Mutating a minibinder against a DUF4242 domain-containing protein

Target, a DUF4242 domain-containing protein from the Terrabacteria group: MARYLVIHTPIELEDTSVQVPARMAELARFAGAEDANPRWLKTWSPDLSDDRIFSLWDAERGAEIERVLLRFDFSTHMRMEALRVWEWGPEEVLASDTNVSVTSTE

Starting binder, 85 residues: SLKEELIEVVEKAYKIFFGKPISKENYEEVKRIVEQLNDEEVRQMKTAVKRSVAFGGLGHPFVELADDPEFREKLKRVLDILKNP

In silico complex, binder last:
Amino acid sequence: MARYLVIHTPIELEDTSVQVPARMAELARFAGAEDANPRWLKTWSPDLSDDRIFSLWDAERGAEIERVLLRFDFSTHMRMEALRVWEWGPEEVLASDTNVSVTSTE
Amino acid sequence: SLKEELIEVVEKAYKIFFGKPISKENYEEVKRIVEQLNDEEVRQMKTAVKRSVAFGGLGHPFVELADDPEFREKLKRVLDILKNP
Repeated sequence: MARYLVIHTPIELEDTSVQVPARMAELARFAGAEDANPRWLKTWSPDLSDDRIFSLWDAERGAEIERVLLRFDFSTHMRMEALRVWEWGPEEVLASDTNVSVTSTE
Repeated sequence: SLKEELIEVVEKAYKIFFGKPISKENYEEVKRIVEQLNDEEVRQMKTAVKRSVAFGGLGHPFVELADDPEFREKLKRVLDILKNP
């Protein structure tokens, strides 16, 4: 199981029956469950100056995420790029400096 | 023009949601709203409409991303047209 940041970029709208509305409620129930694999964890929508969407997933491979998005009619609206990621931040940085106390009471 | 492109995007979105062309009444309402927008607002509404289609009509969270209350109301109105034929 790996963590993925998925970047979604809109595909041009067409007025054909090929594009149908995405089944987002069904997707949320299917991929949002605690035992889901792949599992949709979260989505960020930037302000309206950026047309991309970013989502966070647990999955074995990015292809698993793509299959789920296709199943629920999302892929005809947005193309995706799945990036394997490791999350890190201040806590991880400060832990790597264990030889230098972060609380520096001396 | 940017406004003509936005109106086309709304028309296509409507057709995707309802399988038929937008009504004359809704078209004129969209046109009236779009004519009041500046270029940045046109671009932002285009983004919101595309997201609404991608999320199967769950566009309400996108209204909250607009800071200007007046623009937020116009955005909500267009998204409501795309939810209610």

The site consisted mostly of target loops, around Leu13 to Pro21, Pro46 to Asp51, and Phe74 and His77, together with helical Met24 and the strand residues Ile53 and Met78. The binder met it mainly through helices 1 and 3. All structures and outcomes here were model predictions, untested by experiment. Each mutant was made from, and compared with, the best binder so far, called the working design.

1. The first mutation was proline 85 to glutamine, at the binder's C-terminus, which had no lasting contact with the target. Predicted binding was essentially unchanged. Glutamine also stayed clear of the interface, and proline was retained.

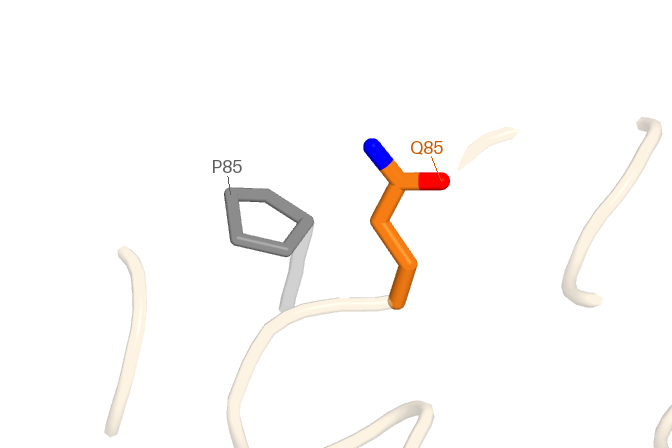
Proline 85 to glutamine, with the old binder overlaid on the new pose, old side chain gray and new orange; target residues, blue in the close-ups, are too distant to appear. Dashes in these pictures mark polar contacts in a single prediction; the discussion ignores those that don't recur across predictions.

2. Arginine 43 to histidine changed a helix 3 residue that only grazed target Leu48. The mutant was expected to bind about as well and was not kept. Histidine hydrogen-bonded to the backbone of target Ser49, but binder Leu58 left target Met24, perhaps cancelling any gain.

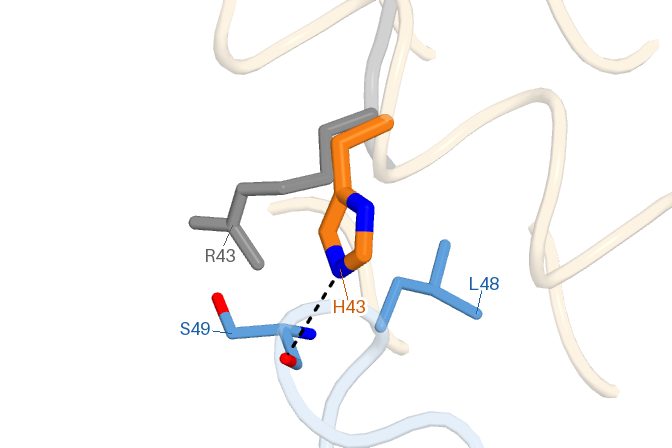
Arginine 43 to histidine, with target Leu48 and Ser49.

3. Next came arginine 51 to histidine, in helix 3. Arginine had hydrogen-bonded to the backbone of target Pro46, Asp47 and Asp50 and rested against Ile53. Predicted affinity hardly moved, so arginine stayed. Histidine bonded to the backbone of target Asp51 and touched Ile53 and Met78, apparently an even exchange.

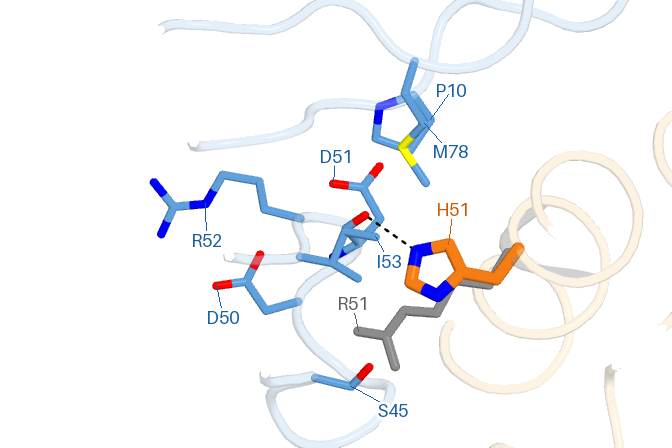
Arginine 51 to histidine, with target Asp50, Asp51, Ile53 and Met78.

4. Glycine 56 to alanine was paired with leucine 65 to alanine. The loop glycine had skimmed target Pro21, Ala22 and Met24, while the helix 4 leucine lay against Asp47 and Leu48. No real change in binding was predicted, and neither was kept. Ala56 met target Met24 and Ala65 still reached Leu48, hinting that leucine's bulk contributed little.

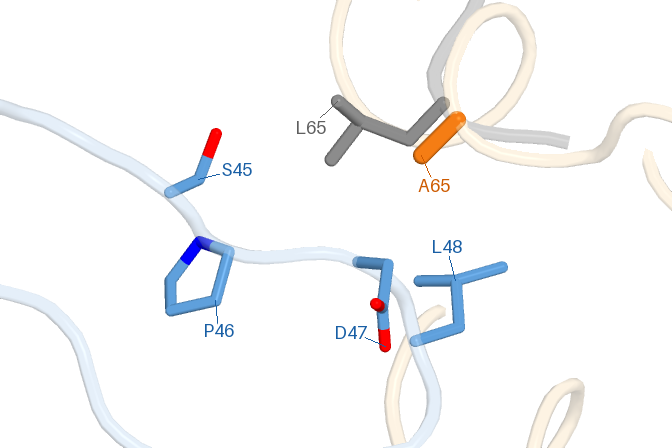
Leucine 65 to alanine, with target Ser45 to Leu48.

5. Glutamate 40 to arginine reversed a helix 3 charge at the fringe of target Ser49. The mutant was expected to be an equivalent binder and was set aside. Arginine found no steady partner, suggesting that this position mattered little.

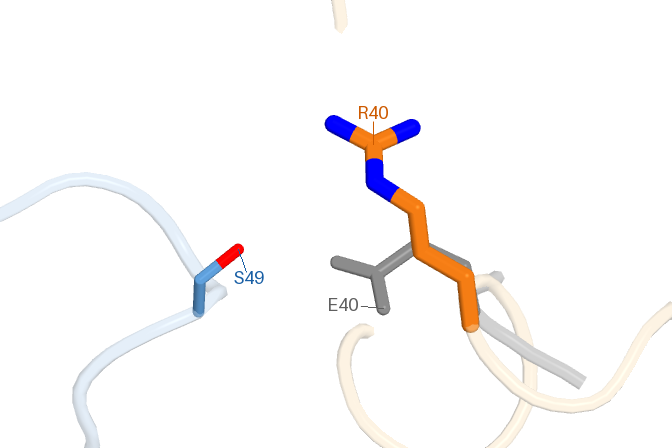
Glutamate 40 to arginine, with target Ser49.

6. This mutant combined glutamine 44 to lysine, in helix 3, with leucine 65 to asparagine. Both old residues had touched target Leu48, and the leucine also Asp47. It was predicted to bind more tightly and became the working design. Lys44 formed a salt bridge with target Asp47, and Asn65 hydrogen-bonded to the side chain and backbone of Ser45. Both plausibly suited this polar loop, though this mutant could not apportion the credit.

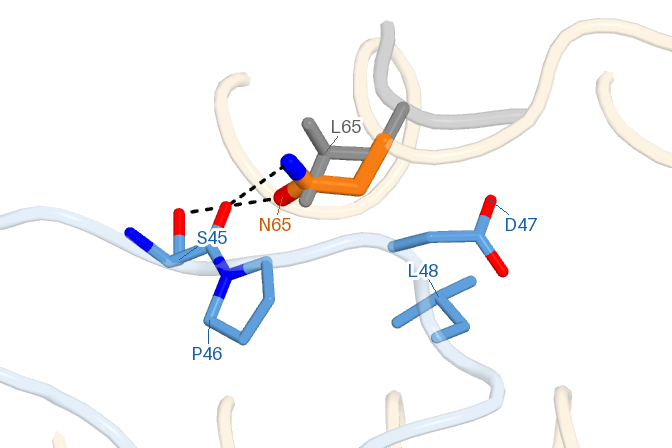
Leucine 65 to asparagine, with target Ser45 to Leu48.

7. Alanine 48 to glutamine enlarged a helix 3 residue lying against target Leu48. A weaker binder was expected, so alanine remained. Glutamine touched the same leucine and gained nothing; a long polar group probably fitted this nonpolar contact poorly.

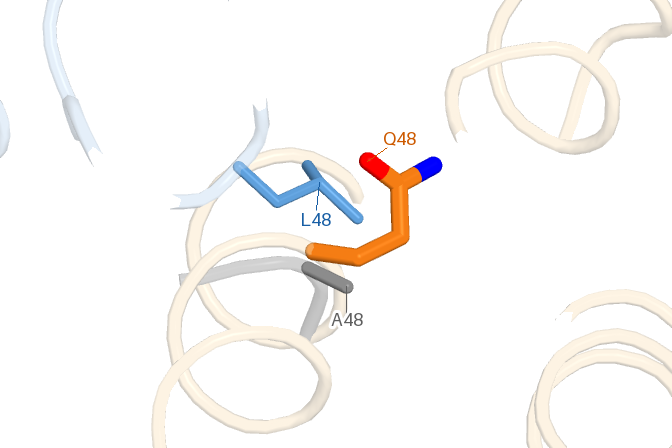
Alanine 48 to glutamine, with target Leu48.

8. Alanine 48 to methionine came with arginine 51 to isoleucine. Both old residues had contacted target Leu48, and arginine also touched Ile53 and bonded to the Pro46 and Asp50 backbone. The pair was predicted to bind far more weakly and was dropped. Methionine still met target Leu48, while isoleucine kept only Ile53. Lost hydrogen bonds were a likely cause, although crowding by methionine could have contributed.

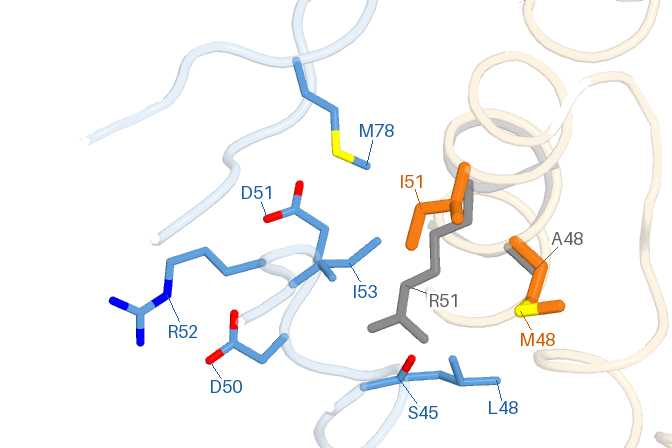
Arginine 51 to isoleucine and alanine 48 to methionine, with target Leu48, Asp50 and Ile53.

9. In helix 1, lysine 12 to glutamate replaced a residue that leaned on target Leu13. Tighter binding was predicted, and the mutation was carried forward. Glutamate lay against target Val18, and binder Glu8 and Val9 now reached Thr16. The gain may have come from this reseating of the target loop, despite some lost helix 3 contacts and binder Glu5 approaching the like-charged target Asp15.

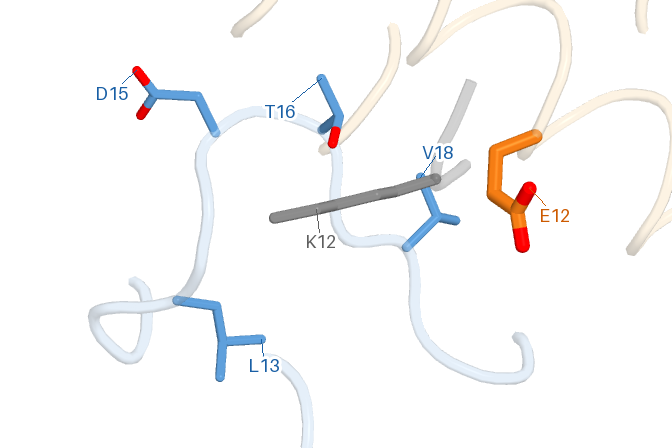
Lysine 12 to glutamate, with target Leu13, Asp15, Thr16 and Val18.

10. Asparagine 65 to leucine restored the starting residue. Asparagine had been hydrogen-bonding to target Ser45 and, backbone to backbone, to Leu48. This was expected to be a much weaker binder, so asparagine stayed. Leucine merely touched target Leu48, and helix 1 lost Thr16. The single reversal showed that Asn65 mattered in its own right, probably through polar bonds that neither leucine nor alanine side chains could make.

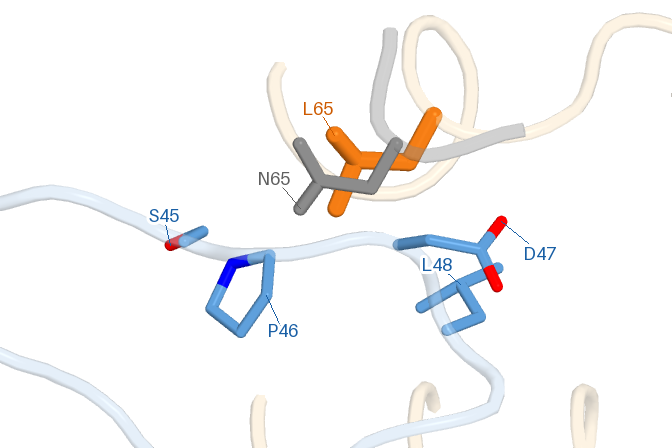
Asparagine 65 to leucine, with target Ser45 to Leu48.

11. Glutamate 12 to asparagine was joined by phenylalanine 55 to tyrosine, in helix 3. Glutamate had touched target Val18, and phenylalanine sat among Met24, Ile53 and Phe74. The mutant was predicted to bind more weakly and was discarded. Asn12 bonded to the backbone of target Leu13, and the Val18 and Thr16 contacts disappeared; Tyr55 kept its neighbours and added Met78. Either the shifted loop or a hydroxyl in nonpolar surroundings could have been responsible.

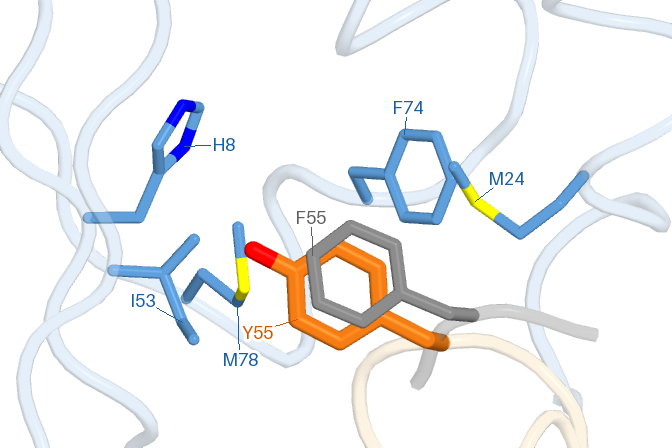
Phenylalanine 55 to tyrosine, with target Met24, Ile53, Phe74 and Met78.

12. Glutamate 5 to tyrosine removed a helix 1 negative charge near target Asp15. Expected binding stayed about level, and the working design stood. Tyrosine bonded to the backbone of target Asp15 and touched Thr16; why this brought no benefit was unclear.

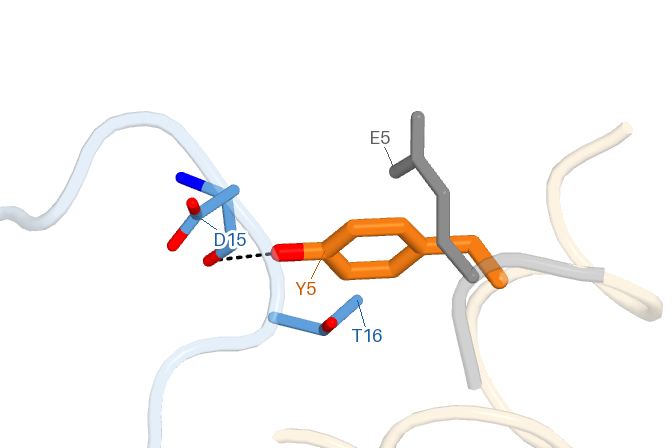
Glutamate 5 to tyrosine, with target Asp15 and Thr16.

13. Glutamate 8 to aspartate accompanied arginine 51 to tyrosine. Glutamate had rested on target Thr16, while arginine touched Ser45 and Ile53 and bonded to the Pro46 and Asp50 backbone. Much weaker binding was predicted, and both were rejected. Tyrosine bonded to the target backbone from Asp50 to Arg52, but the shorter aspartate lost Thr16, and binder Val9 and Glu12 also let go. Helix 1 may have loosened, though neither mutation could be blamed alone.

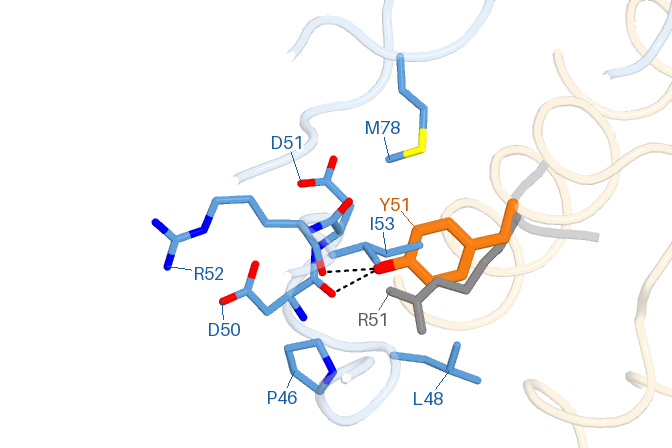
Arginine 51 to tyrosine, with target Leu48, Asp50, Asp51, Arg52 and Ile53.

14. Arginine 51 to lysine kept the charge while replacing the group bonded to target Pro46 and Asp50. The mutant was expected to be a stronger binder and became the working design. Lysine hydrogen-bonded to the backbone of target Asp50 and Arg52 and lay along Asp51 and Ile53. Its compact charged tip on a flexible chain probably fitted these carbonyls better than arginine's broad one.

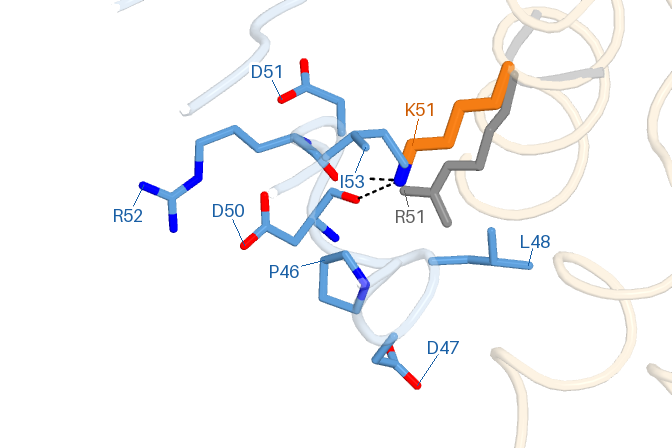
Arginine 51 to lysine, with target Pro46, Asp50, Asp51, Arg52 and Ile53.

15. Glutamate 5 to lysine altered a residue that by then had no stable target contact. This mutant was predicted to bind more tightly and was adopted. Lysine formed a salt bridge with target Asp15, as did binder Lys46, while Lys5, Glu8 and Val9 all engaged Thr16. Since neutral tyrosine had not helped, positive charge was the likely advantage.

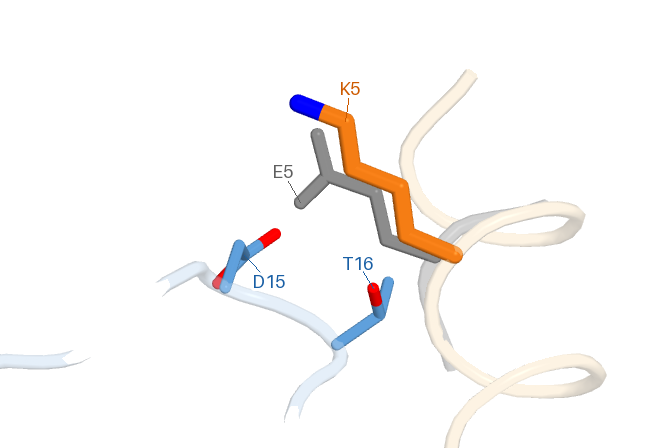
Glutamate 5 to lysine, with target Asp15 and Thr16.

16. Lysine 51 to arginine exchanged the residue bonded to the backbone of target Asp50 and Arg52. Predicted binding was far weaker, so lysine remained. Arginine returned to target Pro46 and Asp50, while binder Glu8 lost its bond to Thr16 and Asn65 its bond to the Ser45 backbone. Geometry seemed to matter here beyond charge.

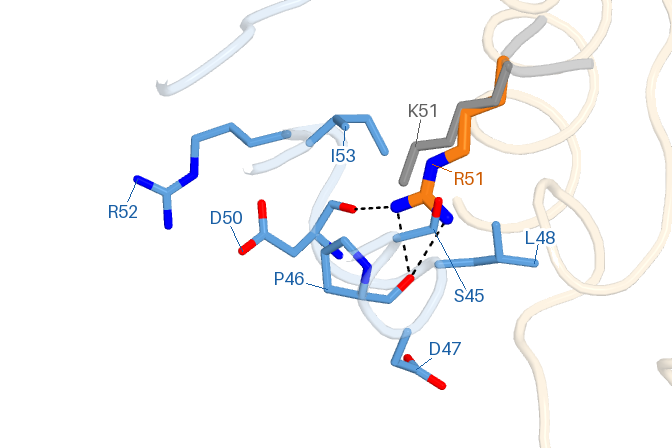
Lysine 51 to arginine, with target Pro46, Leu48, Asp50, Arg52 and Ile53.

17. Lysine 46 to arginine, in helix 3, was combined with phenylalanine 55 to leucine. Lysine had paired with target Asp15, and phenylalanine with Met24, Ile53 and Phe74. A weaker binder was expected, and neither was kept. Leucine touched the same residues, but arginine lost the salt bridge and several helix 1 contacts vanished. Those losses or the missing aromatic ring might have explained the result.

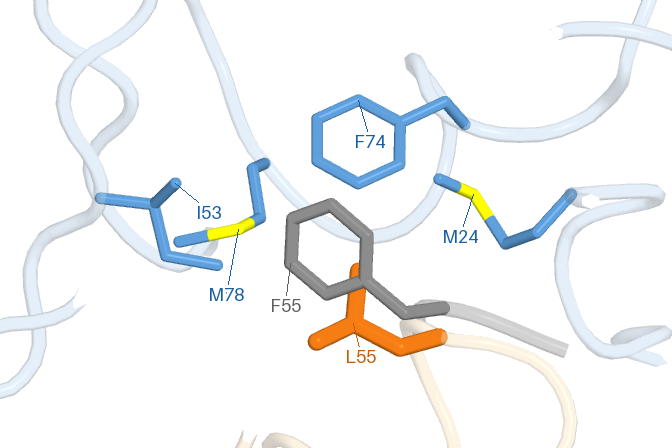
Phenylalanine 55 to leucine, with target Met24, Ile53, Phe74 and Met78.

18. Threonine 47 to leucine, also in helix 3, came with phenylalanine 55 to isoleucine. Threonine had touched target Leu48 and Asp51, and phenylalanine its nonpolar cluster. The mutant was predicted to bind much more weakly and was rejected. Leucine kept threonine's partners, but isoleucine reached only target Met24, and binder Asn65 lost its bond to the Ser45 side chain. An underfilled cluster was plausible, though leucine's part remained unknown.

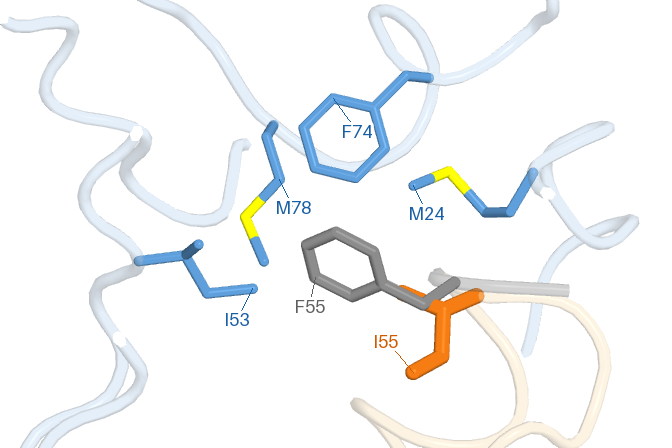
Phenylalanine 55 to isoleucine, with target Met24, Ile53, Phe74 and Met78.

The best design was mutant 15, carrying Lys5, Glu12, Lys44, Lys51 and Asn65. Its interface was modelled with confidence, and it was predicted to bind far more tightly than the starting binder.

Final binder: SLKEKLIEVVEEAYKIFFGKPISKENYEEVKRIVEQLNDEEVRKMKTAVKKSVAFGGLGHPFVENADDPEFREKLKRVLDILKNP

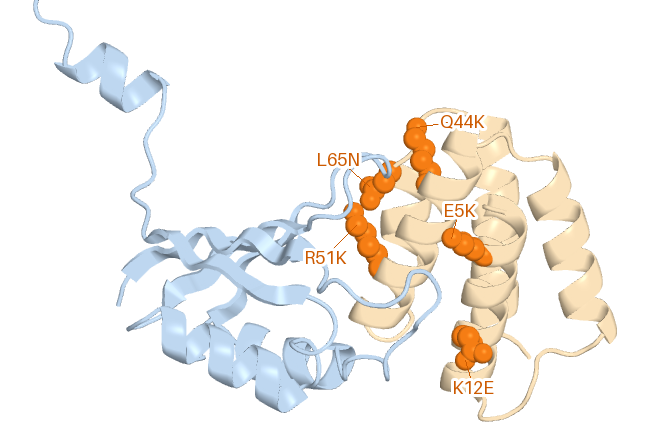
The final complex, with the target pale blue, the binder pale orange and the mutated side chains as orange spheres.

The predictions favored lysines facing the target's acidic loops: binder position 5 at Asp15, and position 51 at the backbone of Asp50 and Arg52. Binder Lys44 and Lys46 also met target Asp47 and Asp15, though neither was tested alone. Asparagine was favored at binder position 65 for hydrogen bonding to target Ser45, and glutamate at 12, with helix 1 seated against target Thr16 and Val18. Nonpolar contacts came from binder Ile16 and Phe17 on target Pro21, a small Ala48 on target Leu48, and Phe55 among target Met24, Ile53 and Phe74.

The predictions argued against leucine at binder position 65, arginine in place of Lys51, and glutamine at 48. Less certainly, because these were only tried in pairs, they disfavored replacing Phe55, shortening Glu8, or putting isoleucine or tyrosine at 51. Changes at peripheral positions 40, 43 and 85 offered no predicted gain.